Engineer: What surface does this minibinder cover on its target, the bacterial DNA mismatch endonuclease known as the patch repair protein?

Analyst: It covers an exposed strand and the helices on either side.

Engineer: Here is the target: MEPLETTPAVRARMSKQSSRDTQVELALRRALYAAGLRYRVHRRPVRGVRREADIVFVSARVAVFVDGCFWHGCPEHATWPKRNAEFWRTKIEGNRSRDLDTDTRLAEAGWLAVRVWEHESAEAAAERVRAVVELRRAAH

And here is the 77-residue starting binder: QLLRKYVKLPSKRKKVEVDGREHEYEVEMYRDKEHPDKVFVKASFKKDGSLSSVSFLANAGDIDEVIEAMARVFFRR

The two are predicted to dock like this:
Amino acid sequence: MEPLETTPAVRARMSKQSSRDTQVELALRRALYAAGLRYRVHRRPVRGVRREADIVFVSARVAVFVDGCFWHGCPEHATWPKRNAEFWRTKIEGNRSRDLDTDTRLAEAGWLAVRVWEHESAEAAAERVRAVVELRRAAH
Amino acid sequence: QLLRKYVKLPSKRKKVEVDGREHEYEVEMYRDKEHPDKVFVKASFKKDGSLSSVSFLANAGDIDEVIEAMARVFFRR
């Protein structure tokens, strides 16, 4: 089945969001590294879970995902295209369901999933991730 | 569906005071059907583009304490 037709504005927005997600992820990684944390990137935390996390802290069992506002339905910035609205709503809801499935399967394997939005300040997100990682390490 | 193992419980809005300021966060809970002492928790924190959510498995008796500890970390300046 061919995908529904999208407008130039929707395609431009998708391209812009992908670019910003990459920039935020890199800034987050730099901030975490500067804080003395070491991690793996774009790795599957659990072999039986076929999803990669953007940042993985193996020792603490913390998996970090940087979610794009459009594709994951950010409450502040998500706008669904009015053209083909039912198609886009179903697509976004499917992504959310897939995220929930990923998070539950990681949790069952003893992992904590942290999801940060692409619009978050990298410094603020890094401080929160660091604090969560340290909390997990102290509990072990 | 992904939730065949879990029963979704009603979401809760919780409050925590950190550094003299009150903050709200939302907690979604899913109880394990076969191990009812285990609960999958998703806590969502909304603050000026800060950390969006954390998800983990917790013991039912420990949920409030674990979530409050994470909320206090999230809302520190």

How do they meet, and how are swaps judged?

Analyst: The binder's fifth strand pairs with the target's strand at A113 and R115. Its sheet lies against the target helix spanning L100 to E108, and its helix meets the one bearing R128, A131 and L135. All structures and outcomes here are computed, with no assay behind them. Each candidate is compared with the parent sequence, the best design so far.

Engineer: The binder's loop residue L51 only grazes the target's R115 and E120. Say whether L51A raises predicted binding.

Analyst: It doesn't; predicted binding is flat. A51 makes a backbone hydrogen bond to E120, and the leucine side chain seems to contribute little here. The parent sequence stays.

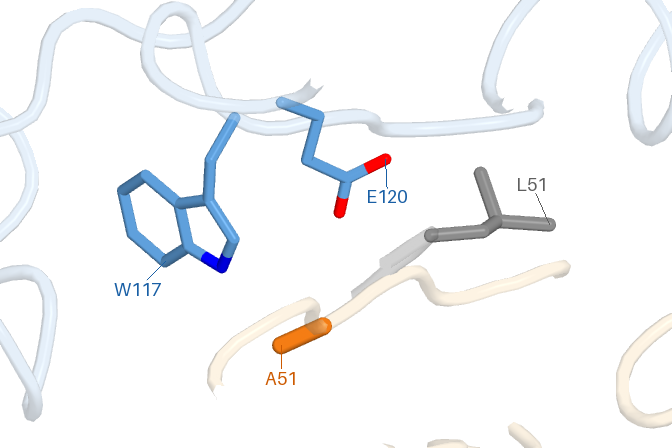
L51A near target W117 and E120, with the old binder laid onto the new pose, the old side chain gray, the new one orange and target residues blue. The close-ups each come from a single predicted structure, whose polar contacts are dashed; only those that persist from model to model count as bonds in the text.

Engineer: In that loop, G49 brushes the target's H119, and S50 its E120 and R128. Does G49P+S50G bring about stronger binding in the model?

Analyst: Yes, stronger binding is predicted, and this becomes the parent sequence. P49 rests on A124 and hydrogen-bonds through its backbone to R128, while G50's backbone bonds to E120. Proline restricts a loop and glycine permits unusual turns, so together they may set a better shape, despite some packing lost elsewhere. Neither can be credited alone.

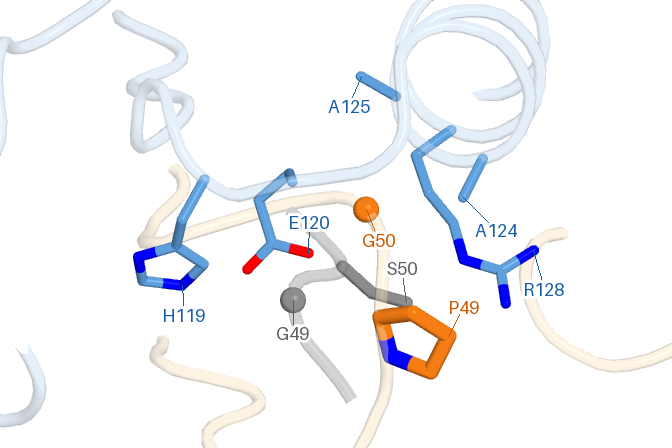
G49P+S50G near target H119, E120, A124, A125 and R128.

Engineer: Y6, on the binder's first strand, hydrogen-bonds to the target's E108, and F56, on the pairing strand, lies against its L112. Should I prioritize Y6F+F56Y?

Analyst: No, deprioritize it; predicted binding falls sharply. F6 lacks the hydroxyl for that bond and touches T104 instead. Y56 still meets L112 but brings a polar group to a greasy contact. Either could be costly.

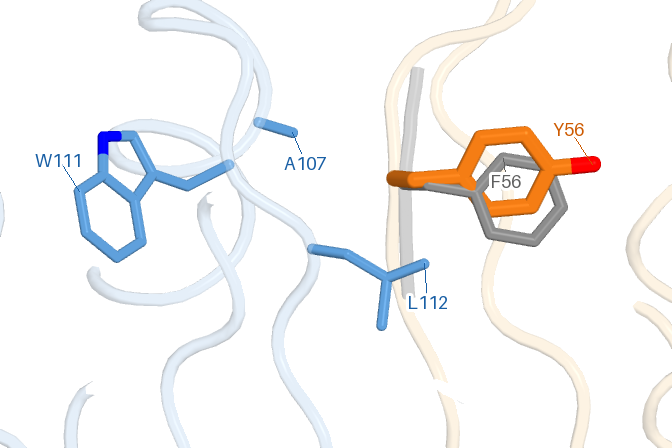
The F56Y swap near target A107, W111 and L112.

Engineer: F40, on the binder's fourth strand, covers the target's L100, D103, T104 and A107. S55 pairs with A113 through its backbone. Say whether F40H+S55K raises predicted binding.

Analyst: It doesn't; it lowers it greatly, and the model finds no reliable placement for the binder. A smaller, polar ring and a long, charged neighbor may suit that helix face poorly, but there are no dependable contacts to check.

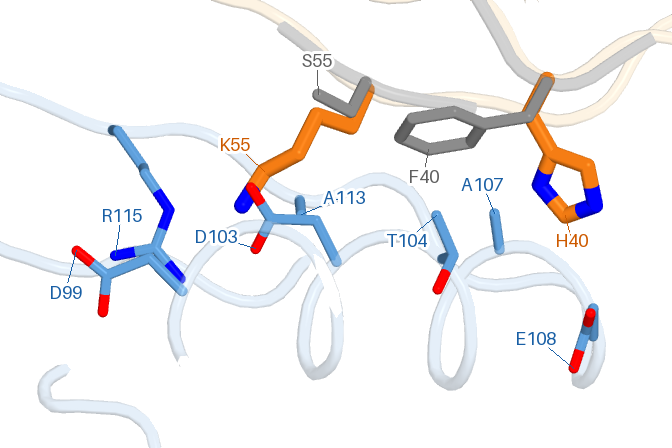
F40H+S55K laid onto the earlier pose, near target D99, D103, T104, A107, E108, A113 and R115.

Engineer: D64, in the binder's helix, has no lasting contact with the target. Does D64E bring about stronger predicted binding?

Analyst: No; it matches the parent sequence, which stays. E64 also makes no steady contact, as might be expected when one acid replaces another away from the interface.

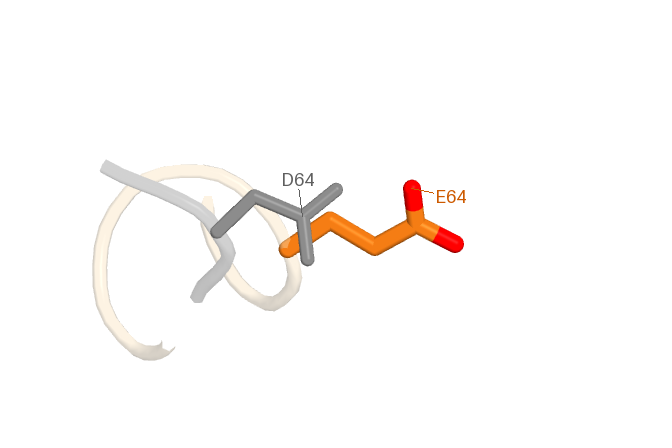
D64E, with no target residue close enough to draw.

Engineer: On the pairing strand, S53 makes a backbone bond with the target's R115, and L57 sits against its A107. Should I prioritize S53R+L57P?

Analyst: No; predicted binding drops steeply, and the binder's position becomes uncertain. Proline lacks a backbone NH and tends to disrupt strands, while arginine could crowd or repel R115. Both explanations are guesses.

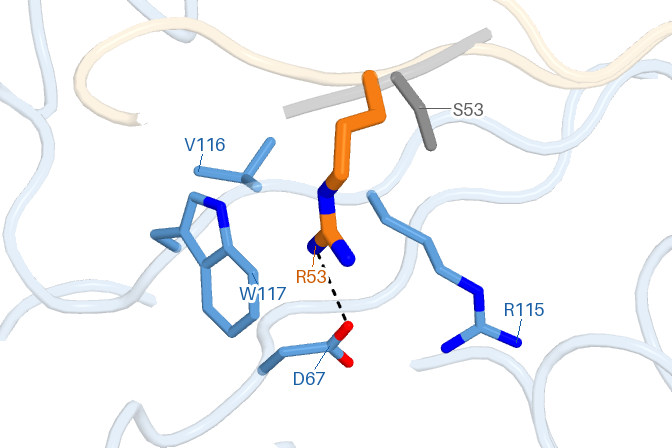
The S53R swap near target D67, R115, V116 and W117.

Engineer: Back to S55 and its backbone bond with the target's A113. Say whether S55V raises predicted binding.

Analyst: It doesn't; it lowers it a great deal. V55 keeps the bond and touches D103, but the binder's F40 loses L100 and D103, and its K5 loses a salt bridge to E108. Valine branches right beside the backbone, which may push the sheet out of its seat.

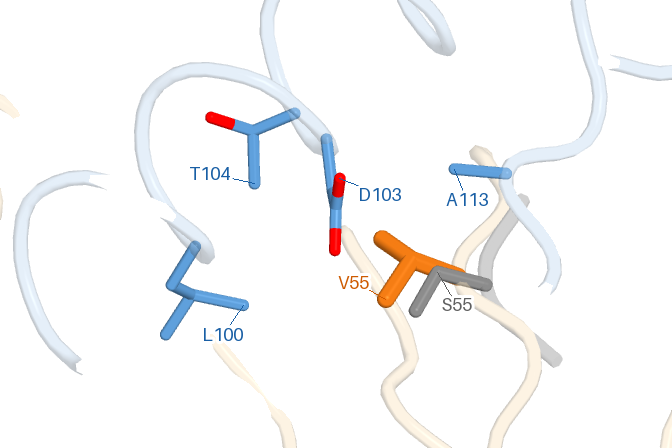
S55V near target L100, D103, T104 and A113.

Engineer: F40 spans the target helix from L100 to A107, and L57 also touches A107. Does F40L+L57N bring about stronger predicted binding?

Analyst: No, it weakens markedly. L40 reaches only T104, whereas N57 still meets A107. The shrunken coverage suggests that the ring is missed, though this pair can't establish that.

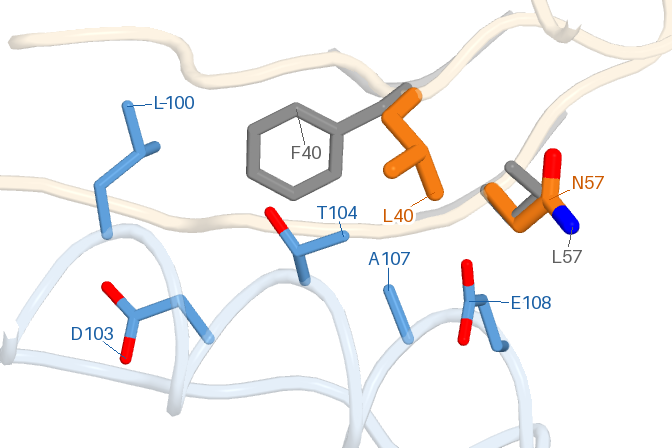
F40L+L57N near target L100, D103, T104, A107 and E108.

Engineer: With F40 on that same patch and L51 now leaning on the target's R128, should I prioritize F40W+L51S?

Analyst: No; predicted binding falls heavily, with no trustworthy arrangement of the complex. Tryptophan may be too bulky, or serine may give up useful loop packing. The earlier tolerance of L51A points toward tryptophan, but the loop has changed since.

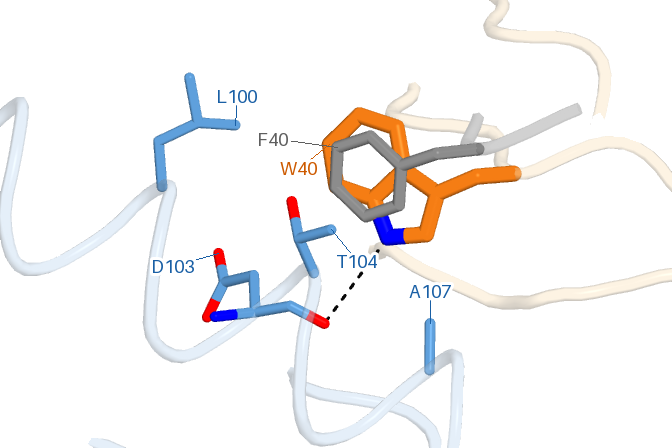
The F40W swap near target L100, D103, T104 and A107.

Engineer: F74, in the binder's helix, touches the target's R128, A131 and V132, with a backbone hydrogen bond to R128. Say whether F74M raises predicted binding.

Analyst: It does, and F74M joins the parent sequence. M74 keeps the bond and the packing on R128 and V132 but leaves A131, while K5 gains packing on E108. A flexible side chain may settle more easily between the helices, though the contacts don't clearly explain the gain.

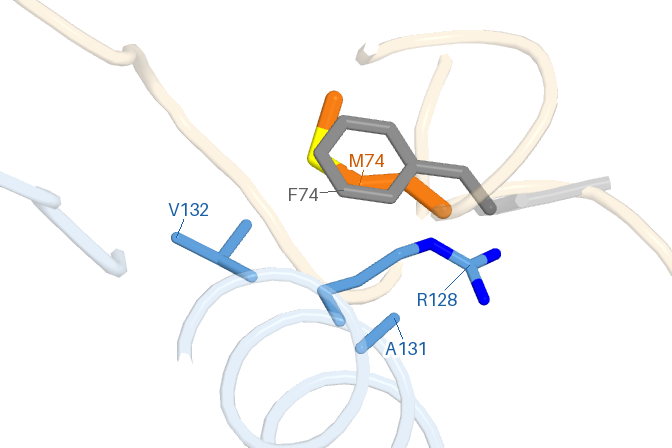
F74M near target R128, A131 and V132.

Engineer: D32, on the binder's third strand, has no regular partner on the target. Does D32K bring about stronger predicted binding?

Analyst: No; it stays level, so D32 remains. K32 does form a salt bridge with E108, but K5 loses its packing there. An extra charge pair on an exposed surface may barely repay the water it displaces.

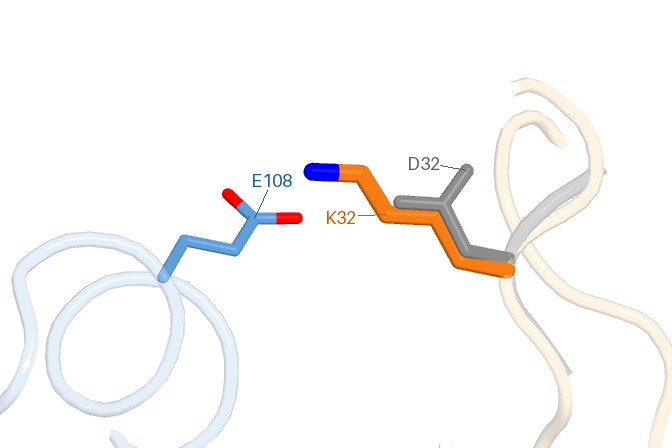
D32K near target E108.

Engineer: S55 still holds the target's A113 by its backbone. Should I prioritize S55M?

Analyst: No particular reason; predicted binding is unchanged. M55 keeps the pairing and reaches L100, D103 and T104, while F40 loses L100 and Y6 loses its bond to E108. Gains and losses may cancel. Since unbranched methionine is tolerated, valine's trouble looks like shape rather than size.

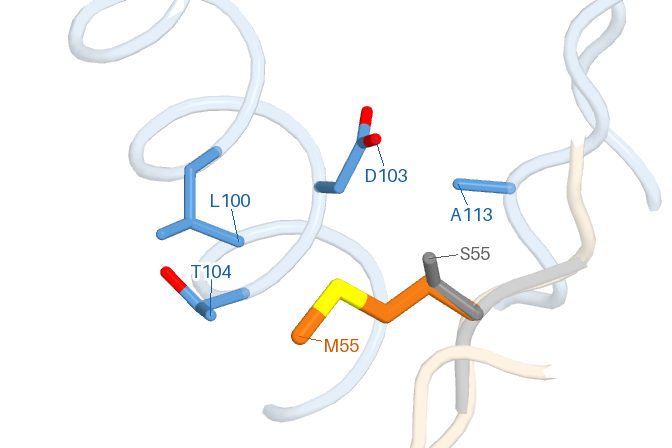
S55M near target L100, D103, T104 and A113.

Engineer: M74 lies on the target's R128 and V132, with a backbone bond to R128. Say whether M74Y raises predicted binding.

Analyst: It doesn't; the prediction is flat, and methionine stays. Y74 retains both interactions with R128 but loses V132. A ring is evidently acceptable, so methionine's advantage over phenylalanine can't simply come from removing one.

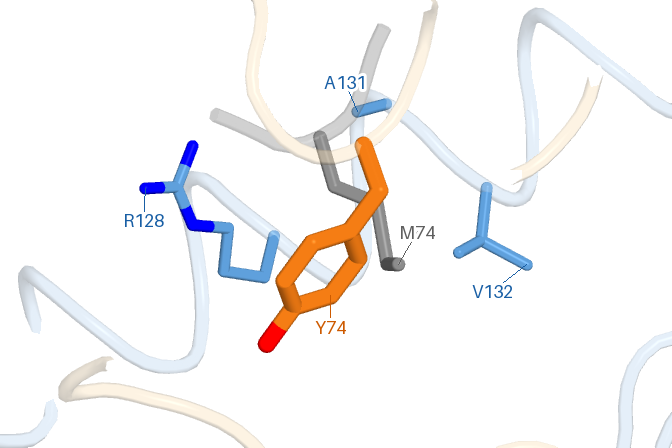
M74Y near target R128, A131 and V132.

Engineer: G50 skims the target around E120, A124 and R128, and L57 rests on A107. Does G50M+L57M bring about stronger predicted binding?

Analyst: No; it matches the parent sequence, and neither swap is kept. M50 only brushes E120 and R128, while M57 touches A107 and E108. Glycine seems dispensable here, hinting that proline matters more in the earlier loop change.

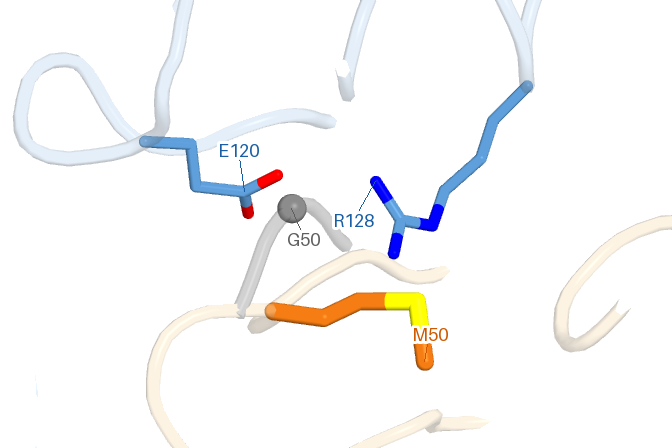
The G50M swap near target E120 and R128, with the old binder laid onto the new pose.

Engineer: K5, in a loop near the binder's start, packs and forms a salt bridge with the target's E108. F75, in the binder's helix, leans on R128. Should I prioritize K5D+F75G?

Analyst: No, deprioritize it; predicted binding falls a long way. Neither new residue holds a contact, the binder shifts, and its S52 loses backbone pairing with R115. Aspartate may be repelled by E108, while glycine removes packing and could loosen the helix. Their shares can't be separated.

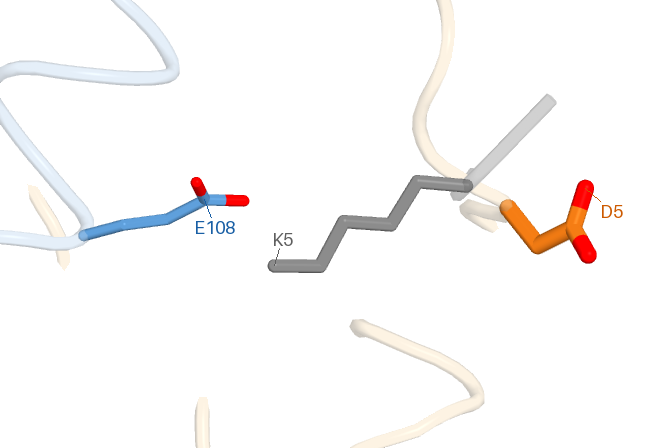
The K5D swap near target E108.

Engineer: S52, on the pairing strand, makes that backbone bond, touches the target's R115 and W117, and hydrogen-bonds to W117. Say whether S52A raises predicted binding.

Analyst: It doesn't; predicted binding holds steady, and serine stays. A52 loses the bond to W117 but keeps the pairing and packing, so the hydroxyl appears optional.

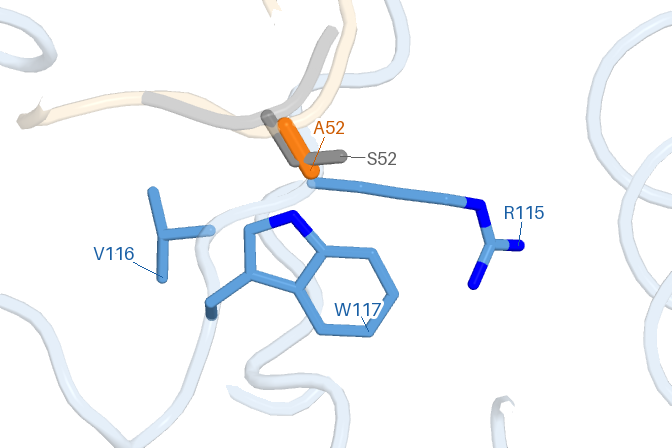
S52A near target R115, V116 and W117.

Engineer: L57 remains against the target's A107. Does L57N alone bring about stronger predicted binding?

Analyst: No; it is about the same and isn't carried forward. N57 still touches A107. That points to F40L as the damaging half of F40L+L57N, although the parent sequence has since gained M74.

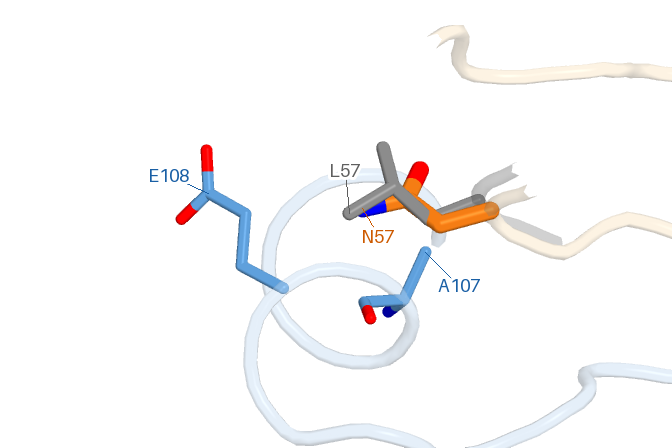
L57N near target A107 and E108.

Engineer: F56 presses on the target's L112. Should I prioritize F56V?

Analyst: No; predicted binding falls substantially. V56 still reaches L112, but M74 loses V132. The larger ring probably fills space that supports the neighboring helix contacts, so merely touching L112 isn't enough.

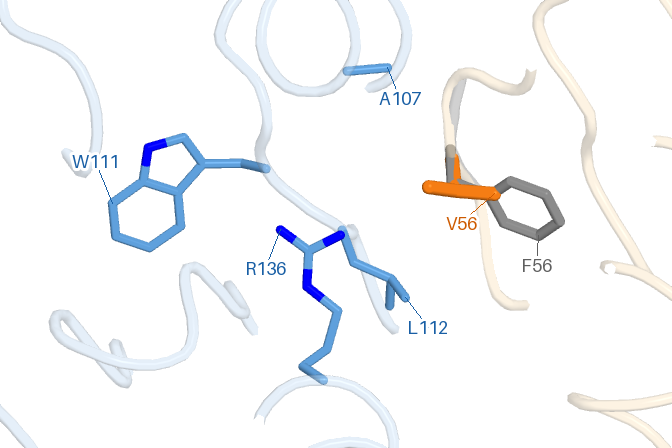
F56V near target A107, W111, L112 and R136.

Engineer: V73, in the binder's helix, sits against the target's A131. Say whether V73L raises predicted binding.

Analyst: It doesn't; the prediction is level, so valine stays. L73 keeps A131, extends to L135 and makes a backbone bond to R128, but S52 loses its bond to W117 and its packing on R115. The changes may offset one another.

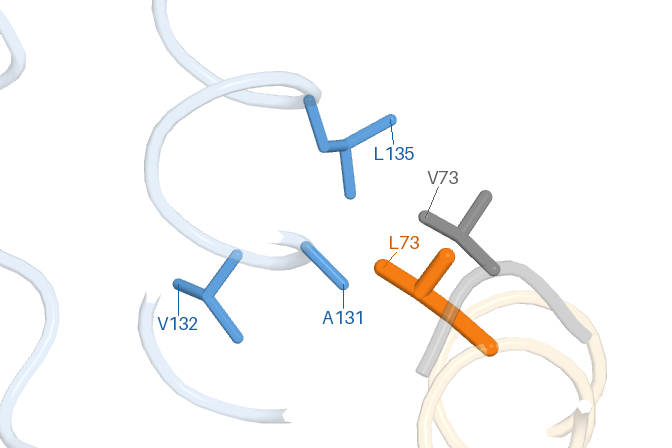
V73L near target A131, V132 and L135.

Engineer: Which design comes out best overall?

Analyst: The one carrying G49P+S50G+F74M. It is predicted to bind far better than the starting binder, with a confidently modelled interface.

Its sequence is: QLLRKYVKLPSKRKKVEVDGREHEYEVEMYRDKEHPDKVFVKASFKKDPGLSSVSFLANAGDIDEVIEAMARVMFRR

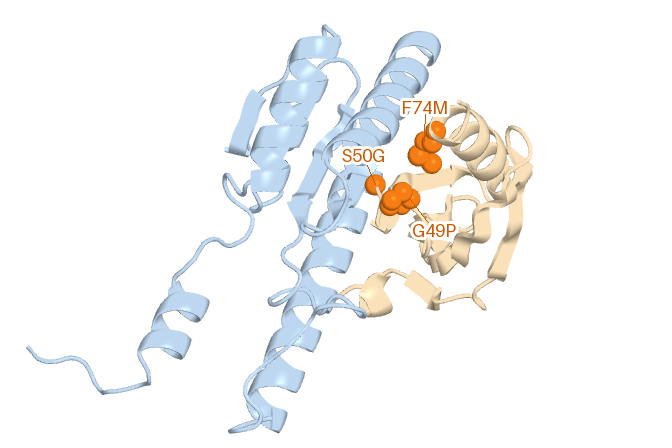
The final complex, with the target pale blue, the binder pale orange and the side chains that differ from the start as orange spheres.

Engineer: What does this target want from a binder?

Analyst: The predictions favor a strand at binder positions 52 to 55 that pairs with the target's A113 and R115, with hydrophobic packing on both sides. On one side, they favor phenylalanine at 40 over the target's L100 to A107; every candidate replacing it fares far worse, though each carries another swap. On the other, they favor phenylalanine at 56 against L112, with the binder's M70 and V73 meeting L135 and A131, and methionine or tyrosine at 74 against R128.

They also favor the P49 and G50 loop beside the target's E120 to R128, and keeping K5 and Y6 at E108 and F75 on R128, although that evidence comes from paired swaps. Positions 32, 52, 57, 64 and 73 tolerate the single swaps tried without a predicted gain, so an added contact needn't help. The predictions argue against valine at 55 or 56 and, less certainly, against proline or long, positively charged side chains in the pairing strand and an acid facing E108 from position 5.